# Side-chain swaps in a minibinder against Brachyspira catarrhinii flavodoxin

Target, flavodoxin from Brachyspira catarrhinii: MTKTLKIITLLLASFVLFSCSNKANAQNNTTENANITTADYKENSADAINIAANDNNSKSKILVAYFSWGGNSKTAAEYAKEITGGDIFEIVPAQPYPRQPMETTEQAREELDNNYLPEIKNKINNLSSYDAIILCYPNWWGTMPQIVKRFLQDNDFSGKTIAPICTHEGSRMGRSLTDIKAVCPNSTITEGLAIRGANIGREKNTVRDWIEKIGINK

Starting binder: MEIDEKAYKELVELLRELLKAAETSESDEVTEEEAELIFKYSKNLYGTMTNDEAFLAFIIIMKELGGSNENFMQAYRNGREVAEELGAPIPFDY

A model of the two together, with the target as the first chain:
């Protein structure tokens, strides 16, 4: 381990300390998740009746849609596909992100700052057949990547359930649930699952337990 | 998003002094000289940046000083847990 790596790591920690003692703490992103939870408080007493009416065809048709750059969100999506037996769809940018992490991080910042939504190369076949979408994405600058926002804007998810899985390194869902609801106001947005990207390889049971909890896989 | 120019220059100078101090040190742990440098600059940097601004500044500085993407990813992997423990988690998952 080089002394250069020690100092670069200390500088990163120092930058964090300088920002942590400011009002703009990253915990503010967690507060926005609480707002979505409050907005989703509507209790629907009709659910029991609907359950009884659909007993013979109660399985939801599930699409697992994902965007991933480094593979963490792809792994989450693969778990969800294996658990649900659903179809899988990779959101592919028409113009690939850089292969280099610093350049990708800067491009993501520019896209967010300029409200730019990159174009998607591919399209969902037969979206109308799906009842629920499990959406897997990394946390980029406190929310979903702008390519994922493009995906949500370009497709009509009205009347469908969206179940988000966000991979992160401490910011959890950030603003992403609020942003998903804003783009998809006529969809039911479940509670999200935040999975630390560093731990993704051992979190399959976490994904399974969450899918059972939110009730989309009969 | 723009980073305040004075704060950015202070961060660059801190990094330069830390690298110089590390070149003369055989310790893998933070030395007294390194801690004093961080404290010295903290007086000017306290409250000047959001978490997003600090992370972006780190990337810009890494590139300005010729740091490789491999060096960046090692620092990211080594620092992400500490950054979260200090209440300013790194705002990006790769």
């Amino acid at each position: 381990m080089t002394k250069t790596l020690k100092i670069i790591t200390l500088l990163l920690a120092s930058f964090v300390l300088f920002s942590c003692s400011n009002k703009a703490n990253a915990q503010n992103n967690t507060t926005e998740n609480a707002n979505i939870t409050t907005a989703d408080y509507k209790e629907n007493s009709a659910d029991a009746i609907n359950i009884a009416a659909n007993d013979n065809n109660s399985k939801s048709k599930i699409l697992v849609a994902y965007f991933s750059w480094g593979g963490n969100s792809k792994t989450a999506a693969e778990y969800a596909k294996e658990i649900t037996g659903g179809d899988i769809f990779e959101i592919v940018p028409a113009q690939p992100y850089p292969r280099q992490p610093m350049e990708t991080t800067e491009q993501a910042r520019e896209e967010l700052d300029n409200n730019y939504l990159p174009e998607i190369k591919n399209k969902i076949n037969n979206l109308s057949s799906y009842d629920a979408i499990i959406l897997c994405y990394p946390n980029w600058w406190g929310t979903m990547p702008q390519i994922v926002k493009r995906f949500l804007q370009d497709n009509d998810f009205s009347g469908k359930t969206i179940a988000p899985i966000c991979t992160h390194e401490g910011s959890r869902m950030g603003r992403s649930l609020t942003d998903i609801k804003a783009v998809c106001p006529n969809s039911t947005i479940t509670e999200g699952l935040a999975i630390r990207g560093a731990n993704i390889g051992r979190e399959k049971n976490t994904v399974r337990d969450w899918i059972e909890k939110i009730g989309i896989n009969k | 998003m723009e980073i305040d120019e004075k704060a950015y220059k202070e961060l660059v100078e801190l990094l330069r002094e830390l690298l110089k101090a590390a070149e003369t040190s055989e310790s893998d742990e933070v030395t007294e000289e390194e801690a004093e440098l961080i404290f010295k600059y903290s007086k000017n940097l306290y409250g000047t940046m959001t978490n997003d601004e600090a992370f972006l500044a780190f990337i810009i500085i890494m590139k300005e000083l010729g740091g490789s993407n491999e060096n960046f990813m090692q620092a990211y992997r080594n620092g992400r847990e500490v950054a979260e423990e200090l209440g300013a988690p790194i705002p990006f998952d790769y």

All structures and outcomes below are computed by structure prediction, and none has been measured in an assay.

## Step 1: Y46F and I90H

Binder Y46, in helix 2, only grazes target F18, and binder I90, in the C-terminal loop, lightly touches target L12, E169 and S171. If the binder is edited by Y46F and I90H, it is predicted to bind the target more strongly, and this variant becomes the running best.

F46 lies against L11, S14 and F15 of the target's N-terminal helix, while H90 rests on target E169 and hydrogen-bonds to S171 through backbone. Binder helix 1 also gains contacts along the target helix. Losing the hydroxyl plausibly lets the ring at 46 settle on a greasy surface, but this step cannot separate the swaps.

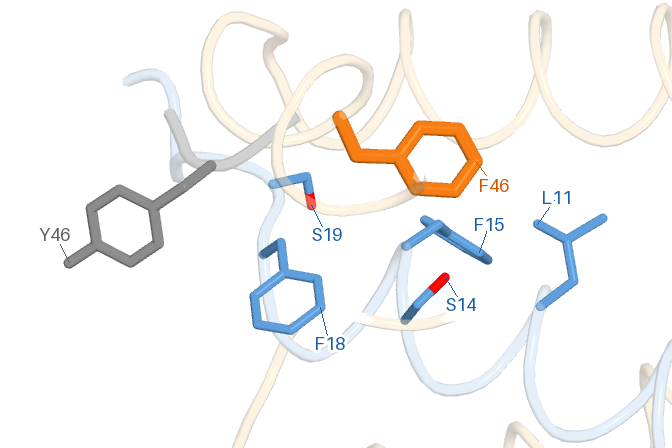
Y46F, with the old binder laid onto the new pose, showing the old side chain in gray, the new one in orange and target L11, S14, F15, F18 and S19 in blue. The close-ups each come from a single predicted structure, whose polar contacts are dashed; the text follows the consensus of the predictions, so the two can differ.

## Step 2: Y94F

The binder's last residue, Y94, sits against target W69 and P101 and hydrogen-bonds to T105 and, backbone to backbone, to G70. Y94F leaves predicted binding to the target essentially unchanged and is not kept.

F94 retains the ring contacts and the backbone bond, and still touches T105. The hydroxyl therefore appears dispensable while the ring stays in place.

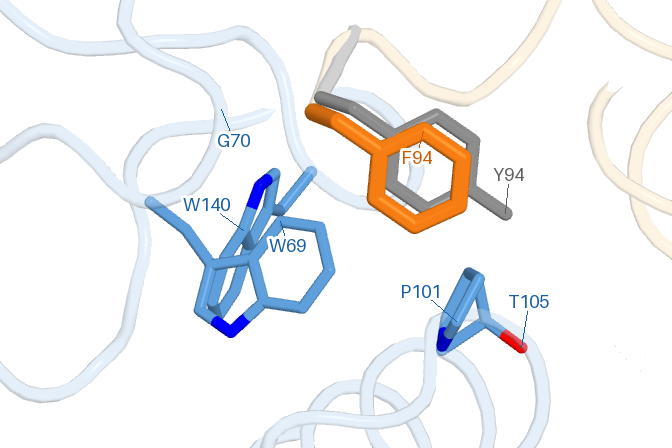
Y94F with target W69, G70, P101, T105 and W140.

## Step 3: T48S and E53D

Neither binder T48, in helix 2, nor E53, in helix 3, has a consistent contact with the target. The T48S/E53D variant is predicted to bind more avidly than the running best and replaces it.

S48 remains out of contact. D53 forms a salt bridge with target R109, while binder D52 loses its own. The shorter acid may meet the arginine at a better angle, but an exchange of partners hardly explains the gain, and neither swap is tested alone.

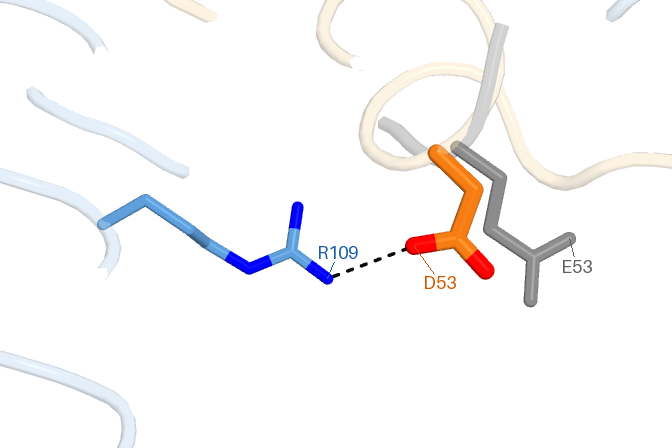
E53D with target R109.

## Step 4: D93E

Binder D93 hydrogen-bonds to target N72 and T167, makes backbone bonds with N139 and W140, and lies against P138 and H168, near the like charge of E169. D93E makes modelled binding no different, so aspartate stays.

E93 preserves this network and also reaches target E169 and G197. The site seems to have room for another methylene, though the charge remains close to E169.

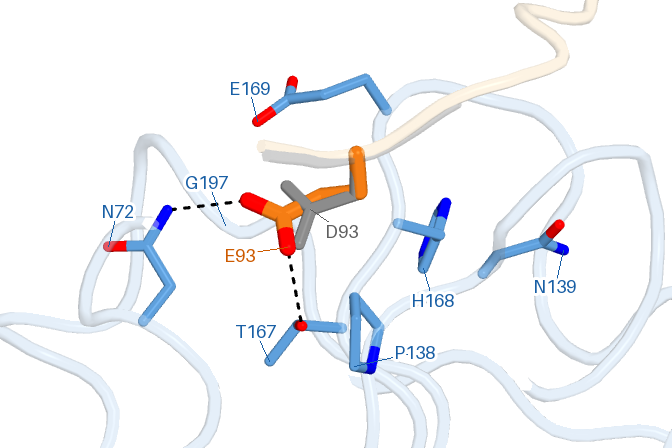
D93E with target N72, P138, N139, T167, H168, E169 and G197.

## Step 5: N71Q

Binder N71, in helix 4, leans on target I8. Introduced into the running best, N71Q produces no net change in predicted binding and is set aside.

Q71 touches the same isoleucine. A longer amide probably has little more to offer a hydrocarbon side chain that cannot hydrogen-bond.

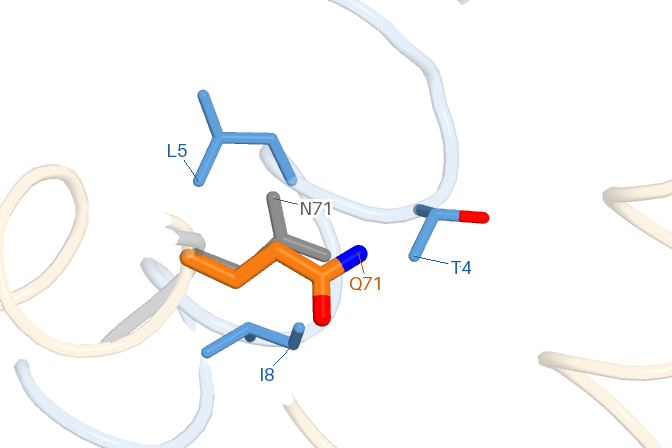
N71Q with target T4, L5 and I8.

## Step 6: F58W and P89K

Binder F58, in helix 3, nestles against target I8, L11 and L12, and loop residue P89 brushes target K23, G170 and S171. If the binder undergoes F58W and P89K, its complex with the target is expected to form less readily. Both swaps are dropped.

W58 keeps L11 and L12 but loses I8, and K89 settles against G170 and S171. The larger indole may fit the target helix poorly, or removing proline may loosen the binder's tail. Either could account for the loss.

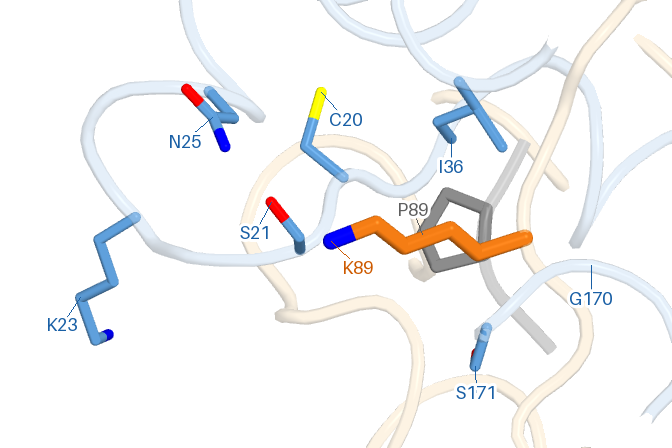
P89K with target residues including K23, G170 and S171.

## Step 7: R80Q

Binder R80, in helix 4, forms a salt bridge with target E169 and also touches A198. If the binder is edited by R80Q, it is predicted to bind about as strongly, and arginine is retained.

Q80 hydrogen-bonds to E169 and no longer reaches A198. A neutral partner appears to serve this glutamate as well as a charged one.

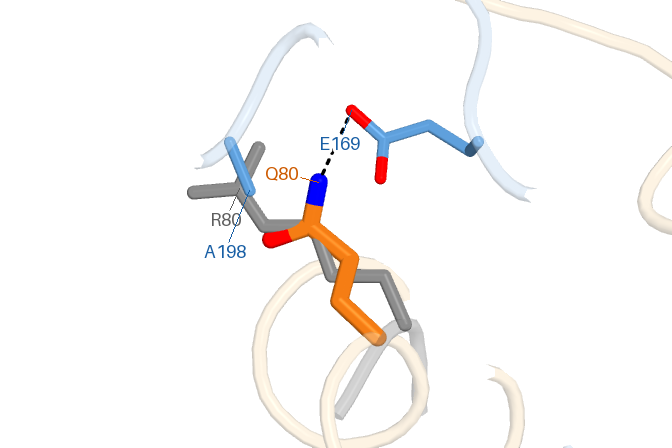
R80Q with target E169 and A198.

## Step 8: R80L

The same binder arginine, paired with target E169 and touching A198, is next swapped for leucine. R80L leaves computed binding much as it was and is not adopted.

L80 rests against E169 without any polar bond. This suggests that the salt bridge contributes little overall, as is common when pairing charges must give up their water.

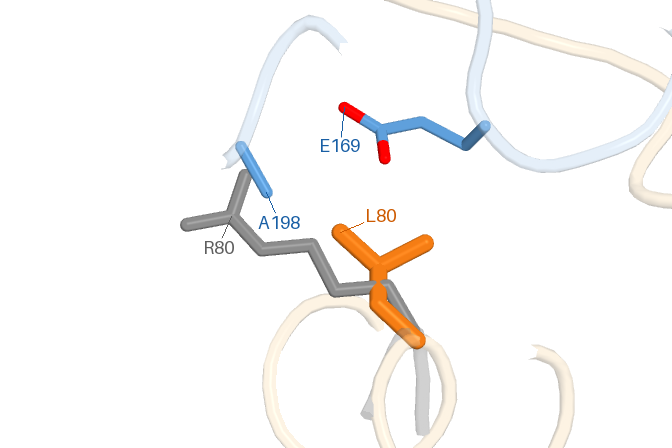
R80L with target E169 and A198.

## Step 9: Y76L and A83V

In binder helix 4, Y76 skims target L12 and E169, and A83 skims target V16, E169 and R196. The Y76L/A83V variant is predicted to bind about as well as the running best, which stands.

L76 makes firmer contact with L12, whereas V83 only grazes V16. Binder N78 loses its hydrogen bond to target T9, so small gains and losses may cancel.

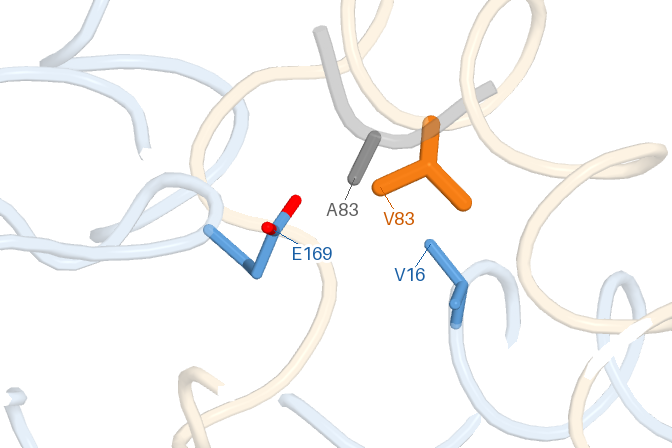
A83V with target V16 and E169.

## Step 10: H90I

Binder H90 now contacts target F15 and E169 and has a backbone hydrogen bond with S171. H90I, which restores the starting residue, makes predicted binding stronger and is carried forward.

I90 stays against F15 and pairs backbone to backbone with E169, while neighboring binder P89 settles onto target G170. A branched, nonpolar side chain plausibly suits F15 and favors an extended backbone. Because isoleucine outperforms histidine here, the gain in step 1 probably came from Y46F.

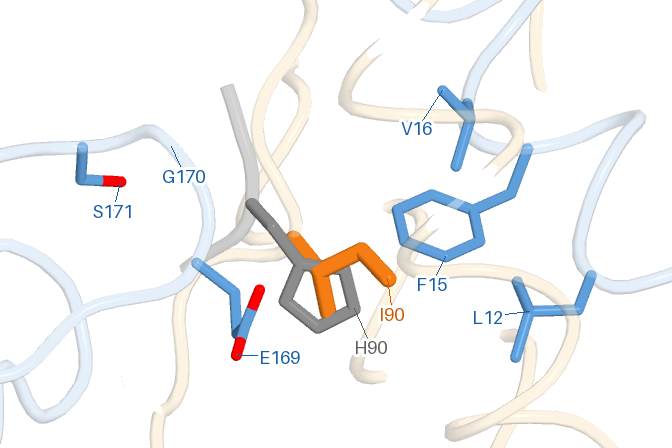
H90I with target L12, F15, V16, E169, G170 and S171.

## Step 11: F92P

Binder F92 sits among target T105, A108, W140 and W141. Introduced into the running best, F92P produces a large loss in predicted binding and is discarded.

P92 touches F15 and W141 but gives up T105, A108 and W140. Farther away, the contact of binder L56 with target R109 and the salt bridge of binder K63 with target E103 disappear. The phenyl ring seems to anchor the tail in a site that proline cannot fill, and proline may also distort the backbone between hydrogen-bonded neighbors.

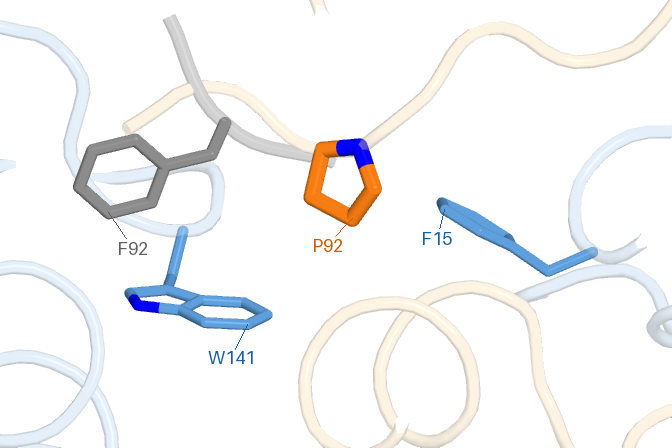
F92P with target F15 and W141, the old binder laid onto the new pose.

## Step 12: F39L and N69D

Binder F39, in helix 2, contacts target L10 and F18. Binder N69, in helix 4, lies along target Q100, P101 and M102, hydrogen-bonding to E103 and the M102 backbone. If the binder undergoes F39L and N69D, its complex is expected to form about as readily, and neither swap is kept.

L39 retains only F18, and D69 keeps Q100 and P101 without the hydrogen bonds. The lost contacts may be peripheral, or may be offset by a new hydrogen bond from binder S42 to target S14.

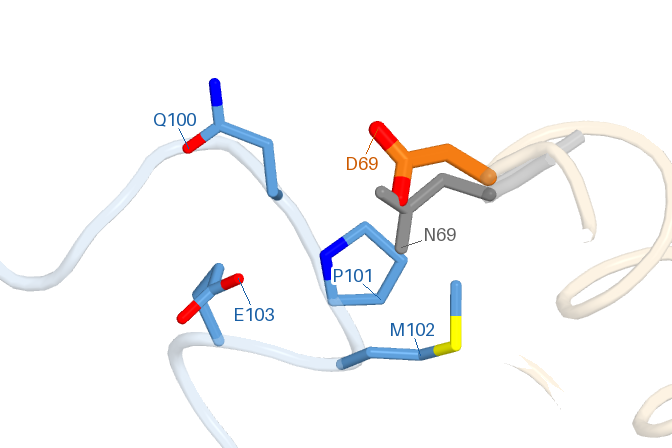
N69D with target Q100, P101, M102 and E103.

## Step 13: F55M and N69D

Binder F55, in helix 3, touches target F15, T105 and W141, and binder N69 has its hydrogen bonds to target M102 and E103. If the binder is edited by F55M and N69D, it is predicted to bind just as strongly, so the running best is unchanged.

M55 holds F15 and W141 but not T105, and D69 again loses its bonds. Flexible methionine seems an adequate substitute between these aromatic residues. The salt bridge to target R109 returns from binder D53 to D52, hinting that either acid can supply it.

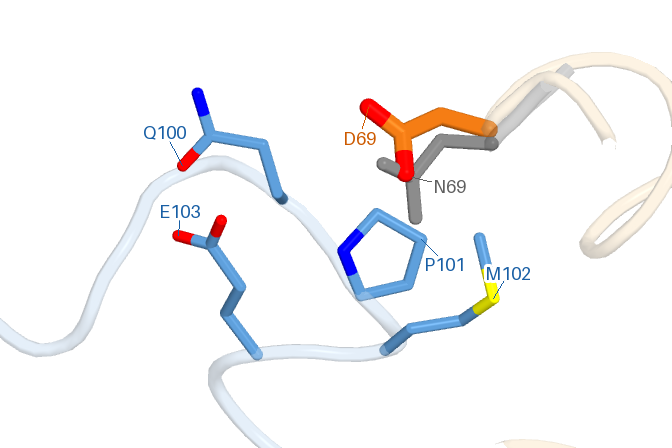
N69D, from the variant that also carries F55M, with target Q100, P101, M102 and E103.

## Step 14: L18M and N69G

Binder L18, in helix 1, makes only glancing contact with target I7, while binder N69 lies along target Q100 to E103. The L18M/N69G pair leaves predicted binding unchanged and is not taken forward.

M18 is just as marginal, and G69 scarcely reaches the target. Together with the aspartate variants, this suggests that the N69 side chain matters little, although it is never swapped alone.

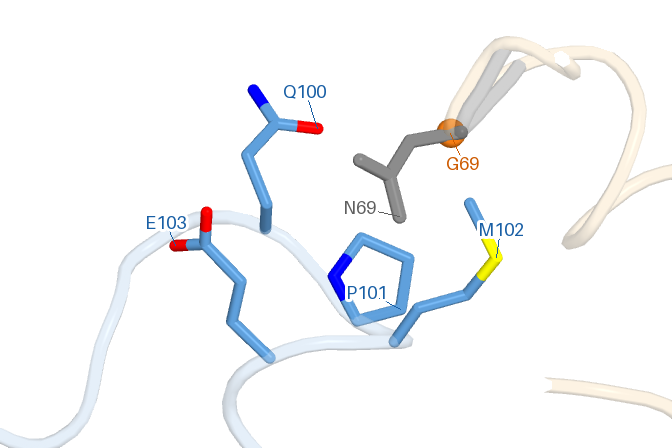
N69G with target Q100, P101, M102 and E103.

## Step 15: G67E and N78S

Binder G67, in the loop before helix 4, brushes target M102, and binder N78 hydrogen-bonds to target T9. The G67E/N78S variant is predicted to bind about as well as the running best and does not replace it.

E67 reaches target I8 as binder N71 loses that contact. S78 gives up the hydrogen bond and only skims target M1 and T9. Coverage of I8 appears merely to change hands, and the bond to T9 seems expendable.

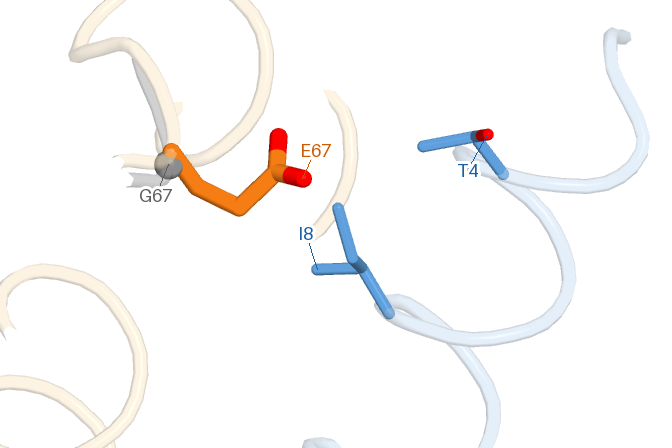
G67E with target T4 and I8.

## Step 16: S25D and E29R

In the loop after binder helix 1, S25 grazes target K3, and E29 has a backbone hydrogen bond with K3 and a salt bridge with target K6. Together, S25D and E29R make computed binding no different, and both are left out.

D25 gains a salt bridge with K3, while R29 keeps the backbone bond and loses the bridge to K6. Trading one lysine partner for another plausibly leaves the balance even.

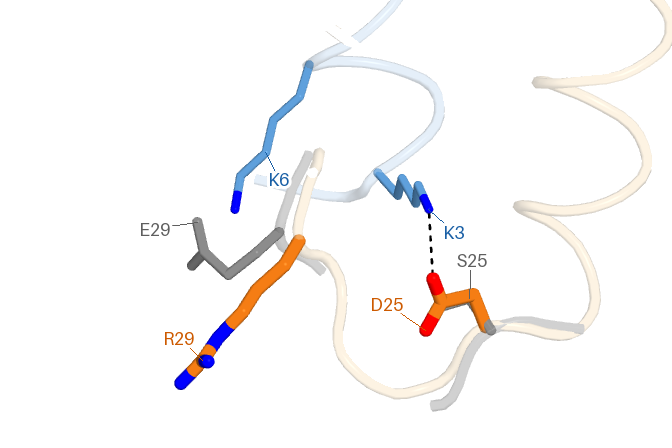
S25D and E29R with target K3 and K6.

## Step 17: A54I

Binder A54, in helix 3, sits against target F15. Introduced into the running best, A54I produces a large loss in predicted binding, and alanine stays.

I54 contacts F18 instead of F15. Further along the target helix, binder L11, E29 and I38 lose contacts with target L11, K3 and I7, respectively. There is probably room for only a small side chain here, so that the branched residue nudges the helix out of place.

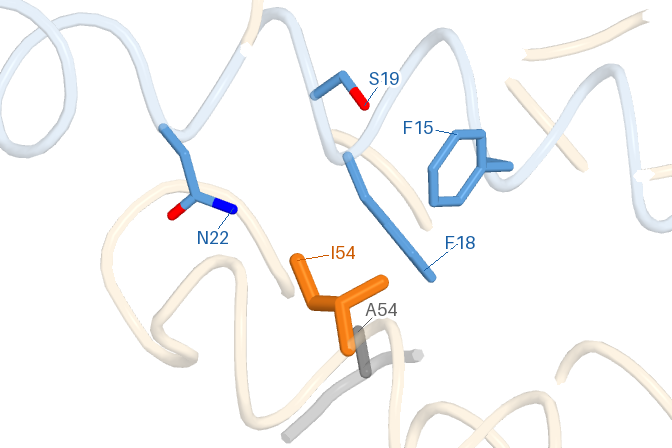
A54I with target F15, F18, S19 and N22.

## Step 18: R80F

Binder R80 still has its salt bridge with target E169 and its contact with A198. If the binder undergoes R80F, its complex is expected to form as readily as before, and the swap is not kept.

F80 lies against both residues without a salt bridge. With charged, polar, aliphatic and aromatic side chains all faring alike, position 80 appears permissive.

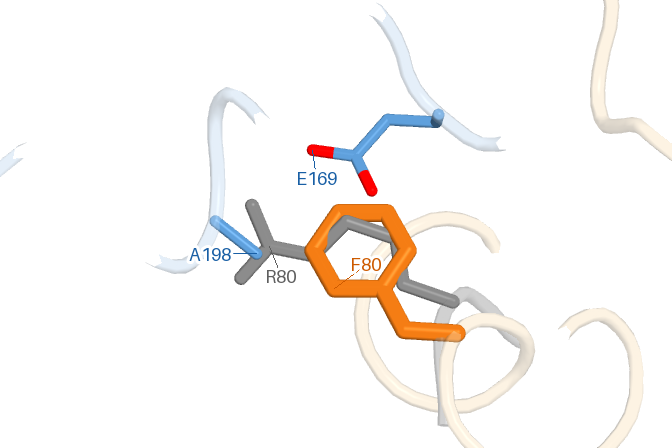
R80F with target E169 and A198.

## Final design

The overall best is the binder from step 10: MEIDEKAYKELVELLRELLKAAETSESDEVTEEEAELIFKYSKNLFGSMTNDDAFLAFIIIMKELGGSNENFMQAYRNGREVAEELGAPIPFDY

It differs from the start by Y46F, T48S and E53D, with I90 restored. Its predicted binding is far better than that of the starting binder, and its interface is modelled with confidence.

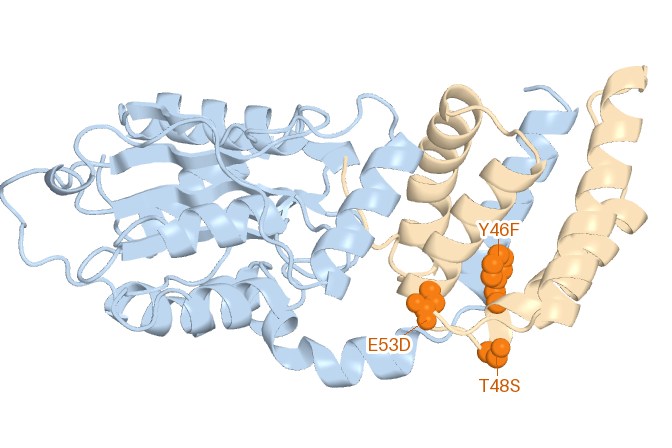
The whole final complex, with the target in pale blue, the binder in pale orange and the side chains that differ from the start as orange spheres.

## What the target wants from a binder

The predictions favor a close, nonpolar fit around the target's N-terminal helix, from I7 to F18. On the binder, this means phenylalanine at 46, a small residue at 54 facing target F15, and a hydrophobic residue at 55, where methionine also appears to serve. Phenylalanine is the safer choice at 58, although tryptophan is tested only alongside P89K.

The binder's tail supplies the other main anchor. The models favor isoleucine over histidine at 90 and phenylalanine at 92, against target W140 and W141. Either acid works at 93, and either tyrosine or phenylalanine at 94. Aspartate at 53, facing target R109, is favored in combination with S48.

Polar contacts from binder positions 25, 29, 69, 78 and 80 appear exchangeable or dispensable, and position 71 accepts either amide. The predictions argue most strongly against isoleucine's bulk at 54 and proline at 92, and also against combining F58W with P89K.